# Editing a minibinder against an RNA polymerase alpha subunit C-terminal domain-containing protein

The target is an RNA polymerase alpha subunit C-terminal domain-containing protein from Roseivirga.

Target sequence: MIDDIFFKRFTMEELTKLKSYIERIKTQRESKLPTEIKESDVSIRCKDFLLGLEIDSWPQLEDFSENEIKKAKNMGTKIFREISKELRKRGLKLKIEG

Starting binder sequence: SYEELQKAVDEFMKASPEEQQKLMPRLVELIKKQLKENPELVDALSYLVIFEEAIKNAQTPIQKANVILQNDIVIDLLMKLLEEMMQ

Computed backbone of the complex, before any changes:
Amino acid sequence: MIDDIFFKRFTMEELTKLKSYIERIKTQRESKLPTEIKESDVSIRCKDFLLGLEIDSWPQLEDFSENEIKKAKNMGTKIFREISKELRKRGLKLKIEG
Amino acid sequence: SYEELQKAVDEFMKASPEEQQKLMPRLVELIKKQLKENPELVDALSYLVIFEEAIKNAQTPIQKANVILQNDIVIDLLMKLLEEMMQ
């Protein structure tokens, strides 16, 4: 009951603080991107995915297989297509499943 | 689920302002489930810290990447919701 009232009664000041915090998180993630990834011509979500993989460069993706990468359920076909295209441009390949 | 939240925000963004008022309670409830509830009327920033803790708690790089993607979706939807509420 109190939780429902709390969410329905956010003040403008509270909403402004929440918006600022969200913007700070986005900025902090961008600042953590390795230079090679940051300068790549891929979407922000693709860059965030690569940040989560903890890679510093595109060649490091060769340590991952297609099956492993596709376990990321929120990826969808768009991010995988971006990754595939960038690897092809660089002459790189995902790890072979054996 | 994050898919349920995404659908709810899509419906909200397409709705008229009058319908948005009717959809808000459900959207707020879904946001609370994702952010783990805090019953006090205090610093709303604590809800966003909960998302960052989920990222830190991921066990593998693939899990971490998936959590970040899910967080990006929620953040984009929250920003749109906040912009509409602050008009």
């Amino acid at each position: 009951m109190i939780d429902d009232i709390f969410f329905k009664r956010f003040t403008m000041e509270e909403l402004t603080k929440l918006k600022s915090y969200i913007e700070r998180i986005k900025t902090q993630r961008e600042s953590k991107l390795p230079t090679e990834i940051k300068e790549s011509d891929v979407s922000i979500r693709c860059k965030d995915f690569l940040l989560g993989l903890e890679i510093d460069s595109w060649p490091q993706l060769e340590d991952f297989s297609e099956n492993e990468i596709k376990k990321a359920k929120n990826m969808g076909t768009k991010i995988f297509r971006e990754i595939s295209k960038e690897l092809r441009k660089r002459g790189l390949k995902l790890k072979i499943e054996g | 689920s994050y898919e349920e939240l995404q659908k709810a925000v899509d419906e909200f963004m397409k709705a008229s302002p009058e319908e948005q008022q009717k959809l808000m309670p459900r959207l707020v409830e879904l946001i609370k489930k994702q952010l783990k509830e805090n019953p006090e009327l205090v610093d709303a920033l604590s809800y966003l810290v909960i998302f960052e803790e989920a990222i830190k708690n991921a066990q593998t790089p693939i899990q971490k990447a998936n959590v970040i993607l899910q967080n990006d979706i929620v953040i984009d939807l929250l920003m749109k919701l906040l912009e509409e509420m602050m008009q």

All structures and changes in binding described here are computed, not measured.

Round 1. The edit is D72->N, in the binder's fourth helix, where the aspartate forms a salt bridge with target R29 and lies against the like-charged target D48. Put simply, it is predicted to make the binder stick less tightly, and the starting design remains the parent sequence. The variant cannot be placed reliably on the target, but losing the charge that pairs with R29 is a plausible cause.

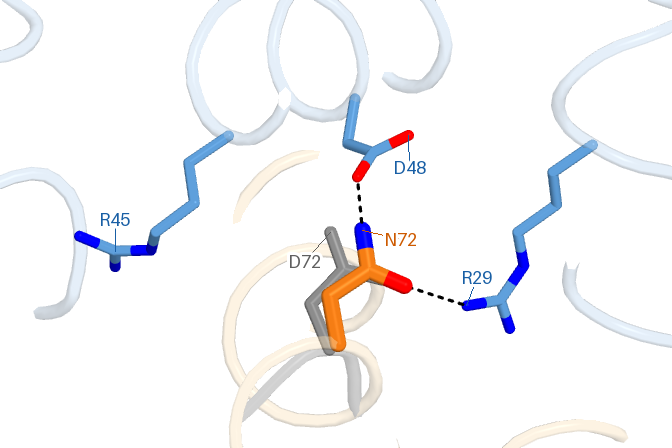
D72->N beside target R29, R45 and D48, with the old side chain gray, the new one orange and target residues blue. These views use one predicted model apiece and draw its polar contacts as dashes; only those that persist from model to model count as bonds in the text.

Round 2. I68->V/L81->K changes two sites in helix 4: I68 rests on target D48, while L81 has no consistent partner. Introducing the pair is predicted to raise binding, and both edits enter the parent sequence. V68 still meets D48, and K81 packs on target D4 and F7, forming a salt bridge with D4. The binder shifts, bringing its L78 onto target I2 and its L82 onto F7, while its V28 leaves F7. A better grip on the target's N-terminal end may explain the gain, though neither edit is tested alone.

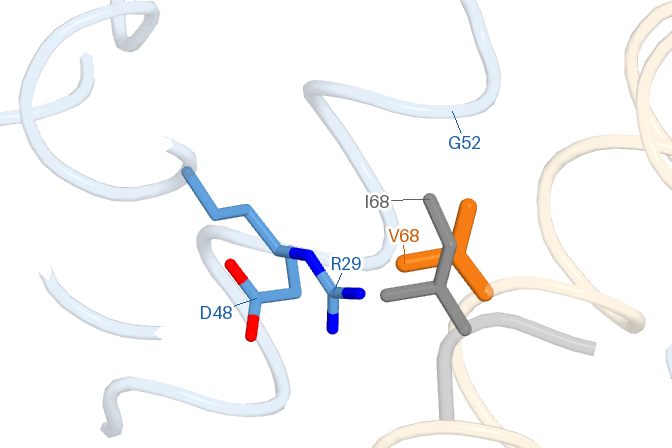
I68->V with target R29, D48 and G52.

Round 3. Next comes I62->V/M79->W, again in helix 4. I62 nestles among target L53, F64, E68, I69, K71 and A72, and M79 lies on target K19, I22 and E23. The predicted consequence for complex formation is a loss, so the pair is dropped. The shorter V62 no longer reaches L53 or I69, while W79 keeps the methionine's partners. An underfilled pocket at 62 is the likely reason, although the bulky tryptophan may contribute.

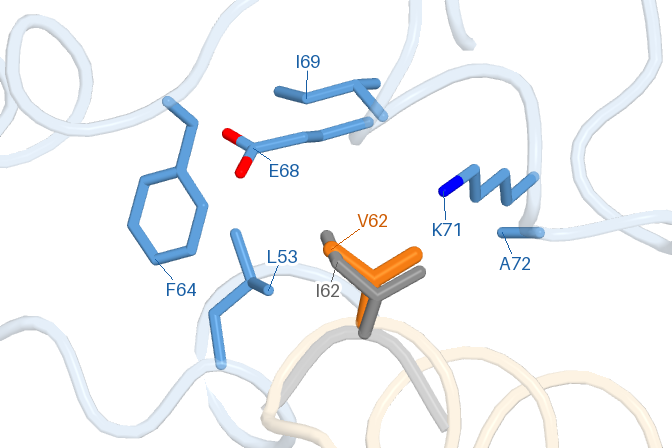
I62->V among target L53, F64, E68, I69, K71 and A72.

Round 4. L69->E replaces a helix 4 leucine that packs against target R45, F49, N74, M75 and I79. Swap it in and the binder ends up much weaker in the prediction, so the leucine stays. No dependable bound structure emerges. The site is largely hydrophobic, and stripping water from a carboxylate to bury it there probably costs more than nearby R45 can repay.

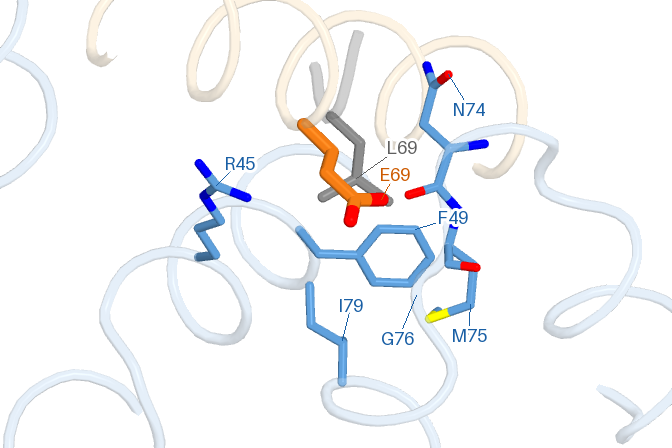
L69->E with target R45, F49, N74, M75 and I79.

Round 5. M86->R sits near the binder's C-terminus, where the methionine covers target M12, L15, T16 and K19. The expectation from the model is that it weakens binding, and it is not kept. R86 gives up that packing and puts a positive charge near K19, and either could account for the loss. Small rearrangements elsewhere, such as binder M85 meeting target L15, apparently do not compensate.

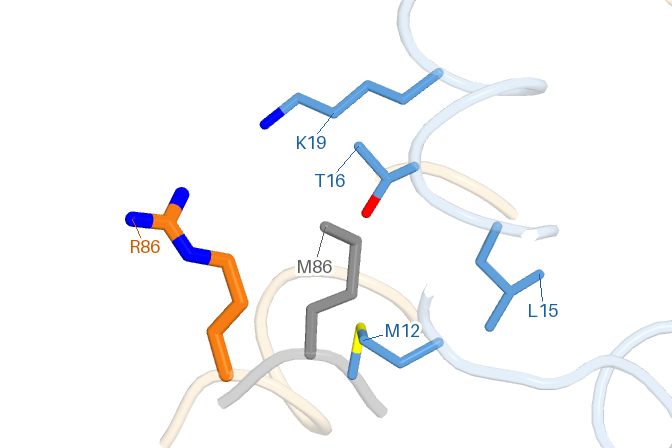
M86->R with target M12, L15, T16 and K19.

Round 6. In A65->T/Q70->I, both in helix 4, the alanine sits against target F49, G52 and L53, while the glutamine only grazes target N74. Put simply, the pair is predicted to make the binder stick far less tightly, and it is discarded. The model finds no convincing placement. I suspect there is too little room for a branched threonine against G52 and its neighbours, but the two edits cannot be separated.

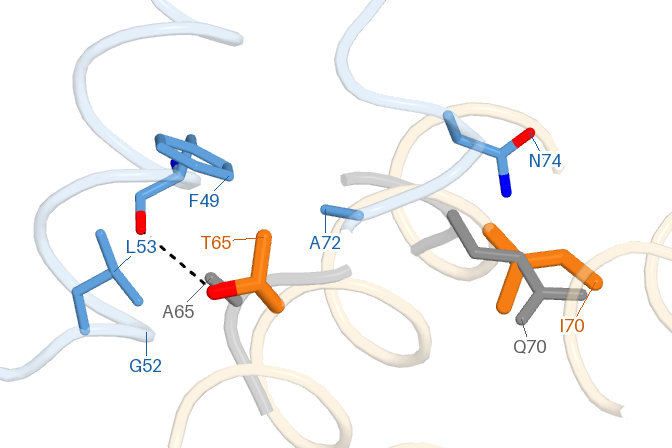
A65->T/Q70->I with target F49, G52, L53, A72 and N74.

Round 7. L82->F/M86->R alters the end of helix 4. L82 touches target F7, L15, L18 and K19, and M86 touches target M12, L15, T16 and K19. Introducing both is predicted to lower binding, leaving the parent sequence unchanged. F82 keeps the leucine's partners and also reaches target I22, while R86 again loses its packing and sits near K19. The arginine was unfavorable alone, so this says little against phenylalanine.

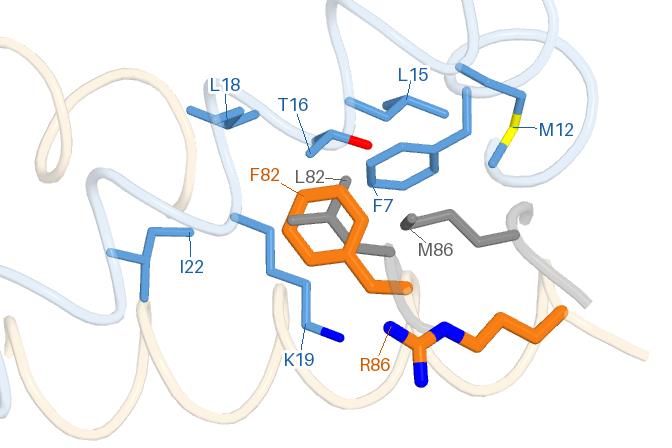
L82->F/M86->R with target F7, M12, L15, T16, L18, K19 and I22.

Round 8. I62->F puts an aromatic ring where the binder's isoleucine meets target L53, F64, I69 and their neighbours. The predicted consequence for complex formation is a large loss, and I62 is retained. There is no trustworthy structure to inspect. Taken with the valine result, this suggests a pocket fitted closely to isoleucine, which a ring overfills.

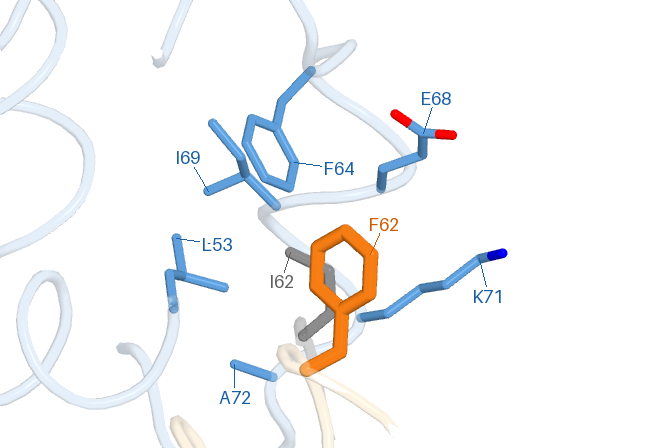
I62->F among target L53, F64, E68, I69, K71 and A72.

Round 9. F51->I is in the binder's third helix, where the ring just brushes target R29. Swap it in and the modelled binder ends up weaker, so it is set aside. I51 makes no lasting contact with the target, and binder E84 now lies near the like-charged target D4. These small changes do not clearly explain the result.

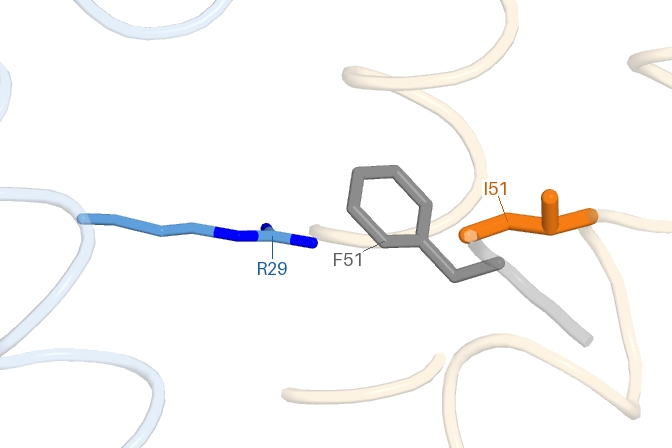
F51->I near target R29.

Round 10. N71->E changes a helix 4 asparagine that hydrogen-bonds to target R29. The expectation from the model is that it strengthens binding, and E71 joins the parent sequence. The hydrogen bond becomes a salt bridge, so R29 now pairs with both E71 and D72 of the binder, and that charge match is the likely source of the gain. Binder P17, D43 and E52 also pick up target R24, F10 and I25 respectively, while binder I75 leaves target K26.

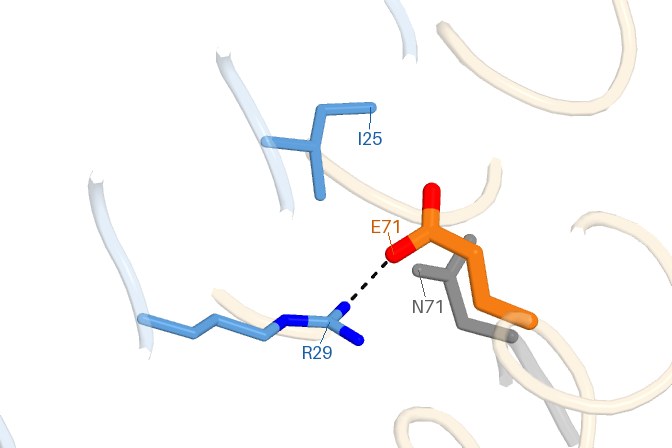
N71->E with target I25 and R29.

Round 11. L48->M/L69->E spans two helices. L48, in helix 3, lies on target Y21 and I22, and L69 occupies the site around target F49, M75 and I79. Put simply, the pair is predicted to make the binder stick much less tightly, and neither edit is kept. The binder moves, M48 trades I22 for target I25, and E69 holds on to I79 alone. The glutamate could explain this by itself, as round 4 shows, so the methionine's effect is unknown.

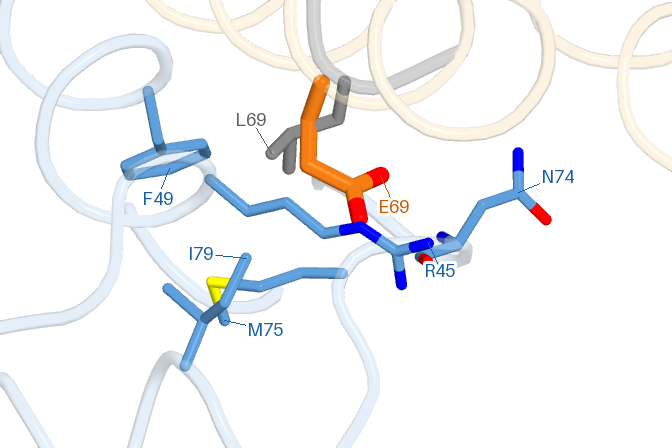
L69->E with target R45, F49, N74, M75 and I79.

Round 12. D72->N is now made with E71 alongside it. The aspartate pairs with target R29 and packs against target R45 and D48. Introducing the edit is predicted to lower binding, so D72 stays. N72 hydrogen-bonds to D48 but loses R29 and R45. It seems that attraction to the arginines is worth more than relieving the repulsion from D48.

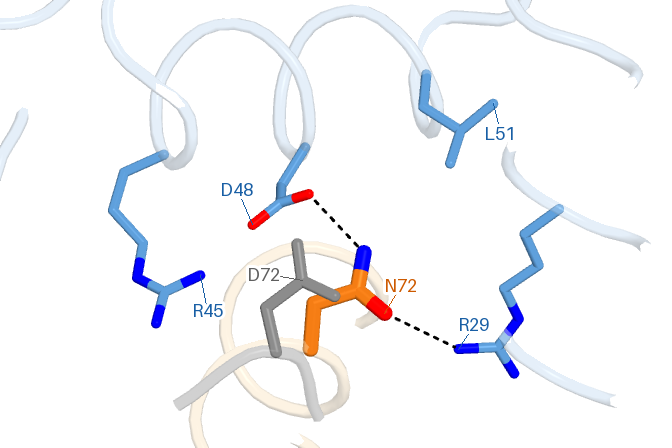
D72->N with target R29, R45, D48 and L51.

Round 13. L82->P replaces a helix 4 leucine now lying on target L15, L18 and K19. The predicted consequence for complex formation is a loss, and the edit is dropped. P82 touches only target F7. Proline lacks both the leucine's reach and the backbone NH that a helix needs, so it probably uncovers the patch and may loosen the end of the helix.

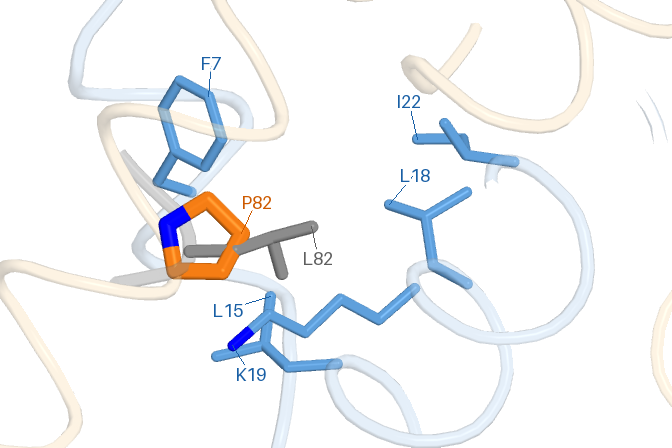
L82->P with target F7, L15, L18, K19 and I22.

Round 14. In I55->D/K64->N, the helix 3 isoleucine makes only glancing contact with target R29, while the helix 4 lysine packs on target G52 and E54 and forms a salt bridge with E54. Swap in both and the binder ends up far weaker in the prediction, so the parent sequence stands. The binder shifts, D55 finds no regular partner, and N64 hydrogen-bonds to the G52 backbone but loses E54. The broken salt bridge is a reasonable suspect, though an aspartate could also destabilize helix 3.

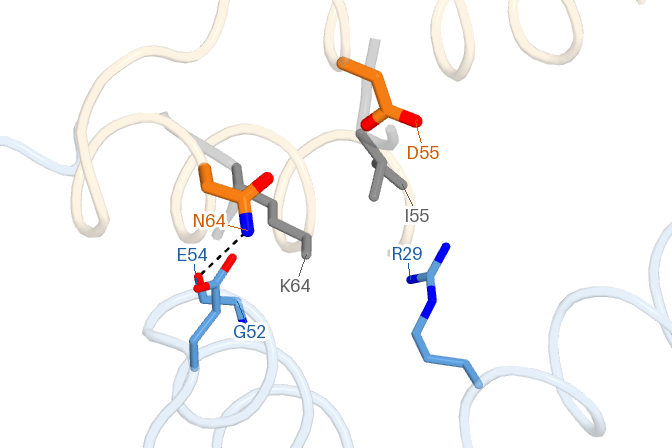
I55->D/K64->N with target R29, G52 and E54.

Round 15. V28->I is in the binder's second helix, at a position that touched target F7 at the start but has no stable contact in the parent sequence. The expectation from the model is that it strengthens binding, and I28 is carried forward. The isoleucine makes no consistent target contact either, so the interface does not explain the gain. Better packing within the binder is one possibility.

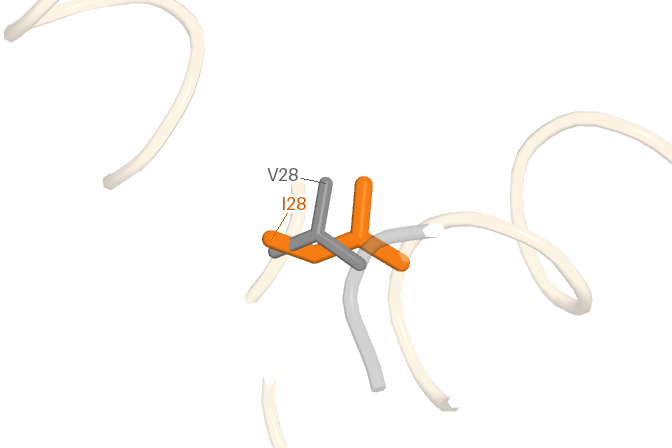
V28->I, with no target residue close enough to be drawn.

Round 16. L69->E/I75->V changes two helix 4 residues, the leucine packed on target R45, F49, N74, M75 and I79 and the isoleucine on target I22. Put simply, the pair is predicted to make the binder stick far less tightly, and it is discarded. No reliable complex is obtained. Charge at 69 is probably enough to do this, leaving the valine's effect unresolved.

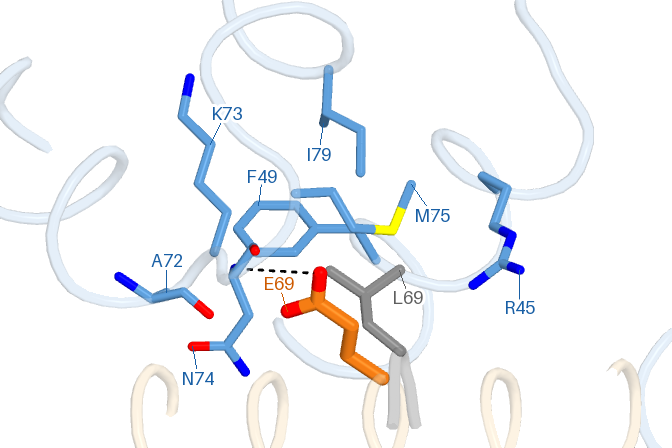
L69->E with target R45, F49, N74, M75 and I79.

Round 17. L48->M/L69->E is applied to the parent sequence containing I28, where L48 still meets target Y21 and I22 and L69 keeps the same partners. Introducing the pair is predicted to lower binding sharply, and both leucines remain. The binder is displaced, with M48 on target Y21 and I25 and E69 touching only target F49 and I79. Once more, the glutamate seems unable to settle into the leucine's place.

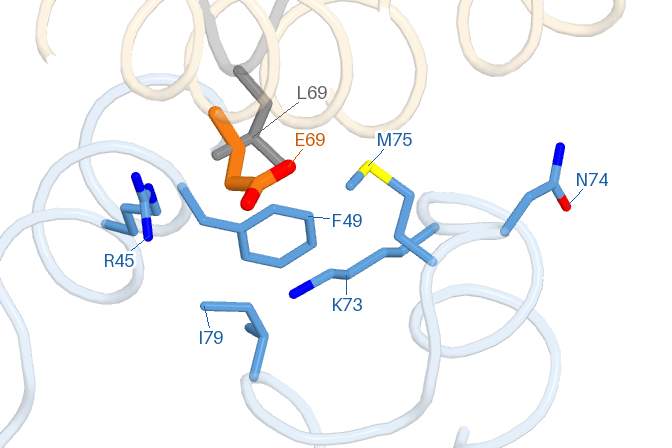
L69->E with target R45, F49, K73, N74, M75 and I79.

Round 18. L69->E is made alone, removing the leucine that lies against target R45, F49, N74, M75 and I79. The predicted consequence for complex formation is a large loss, so it is not adopted. The model cannot settle on a bound arrangement. Evidently no companion edit is needed for the loss, which supports the idea that this site wants a nonpolar side chain.

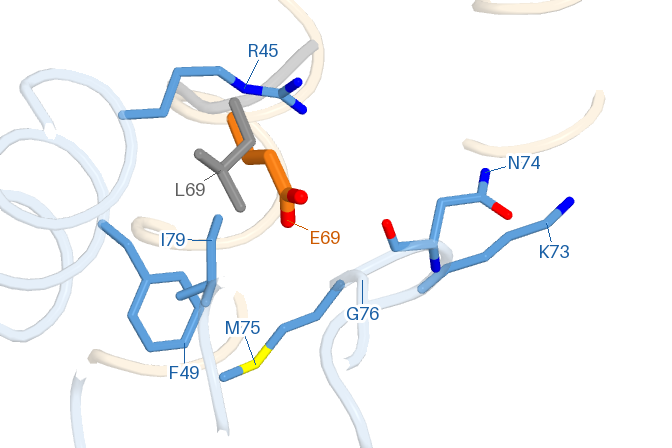
L69->E with target R45, F49, N74, M75, G76 and I79.

Round 19. D72->N is made on the same parent sequence, where the aspartate pairs with target R29 and rests on target R45 and D48. Swap it in and the modelled binder ends up much weaker, so it is rejected. N72 again hydrogen-bonds to D48 and loses both arginines. This time the binder also shifts, and its M13, Q20 and A44 lose target L18, R24 and F6 respectively. The charge at 72 probably helps hold the whole binder in register.

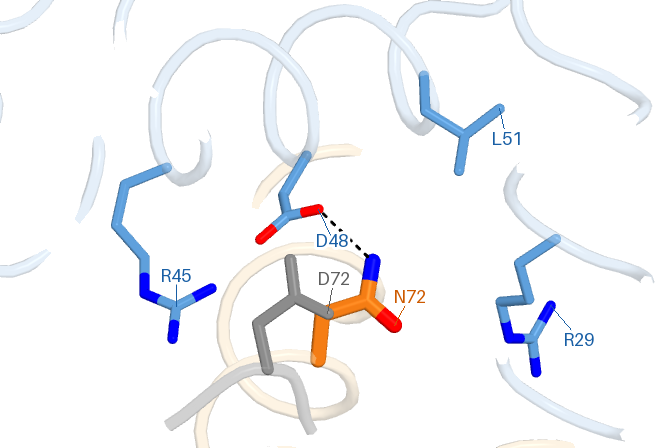
D72->N with target R29, R45, D48 and L51.

The best design is the parent sequence from round 15, carrying V28->I/I68->V/N71->E/L81->K. It is predicted to bind far better than the starting design, and its interface is modelled with confidence.

Final binder sequence: SYEELQKAVDEFMKASPEEQQKLMPRLIELIKKQLKENPELVDALSYLVIFEEAIKNAQTPIQKANVVLQEDIVIDLLMKKLEEMMQ

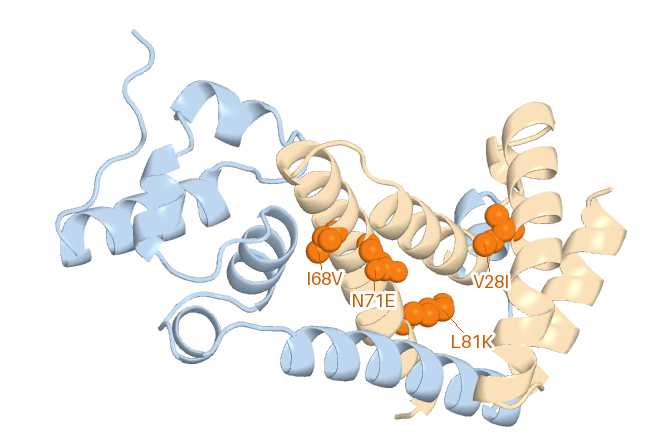
The whole final complex, with the target pale blue, the binder pale orange and the side chains that differ from the start as orange spheres.

The predictions favor a binder whose fourth helix carries most of the interface, with closely fitted nonpolar side chains. That means isoleucine at 62 in the pocket around target L53, F64 and I69, leucine at 69 against target F49, M75 and I79, and probably a small alanine at 65 over target G52. Toward the end of the helix, hydrophobic residues at 82 and 86 cover target L15 and M12. Binder N66, which hydrogen-bonds to target K73 and N74, is never varied, nor is L45, which helps L48 cover target Y21.

Around that packing, the predictions favor complementary charge: acids at binder 71 and 72 for target R29, and probably lysine at 64 for target E54. The untested binder D76 similarly pairs with target R45. V68 and K81 are supported only as a pair, and I28 helps for reasons the contacts do not reveal.

The predictions argue most strongly against glutamate at 69, phenylalanine at 62 and asparagine in place of the acid at 72. They also disfavor proline at 82, isoleucine at 51, and arginine at 86, next to target K19.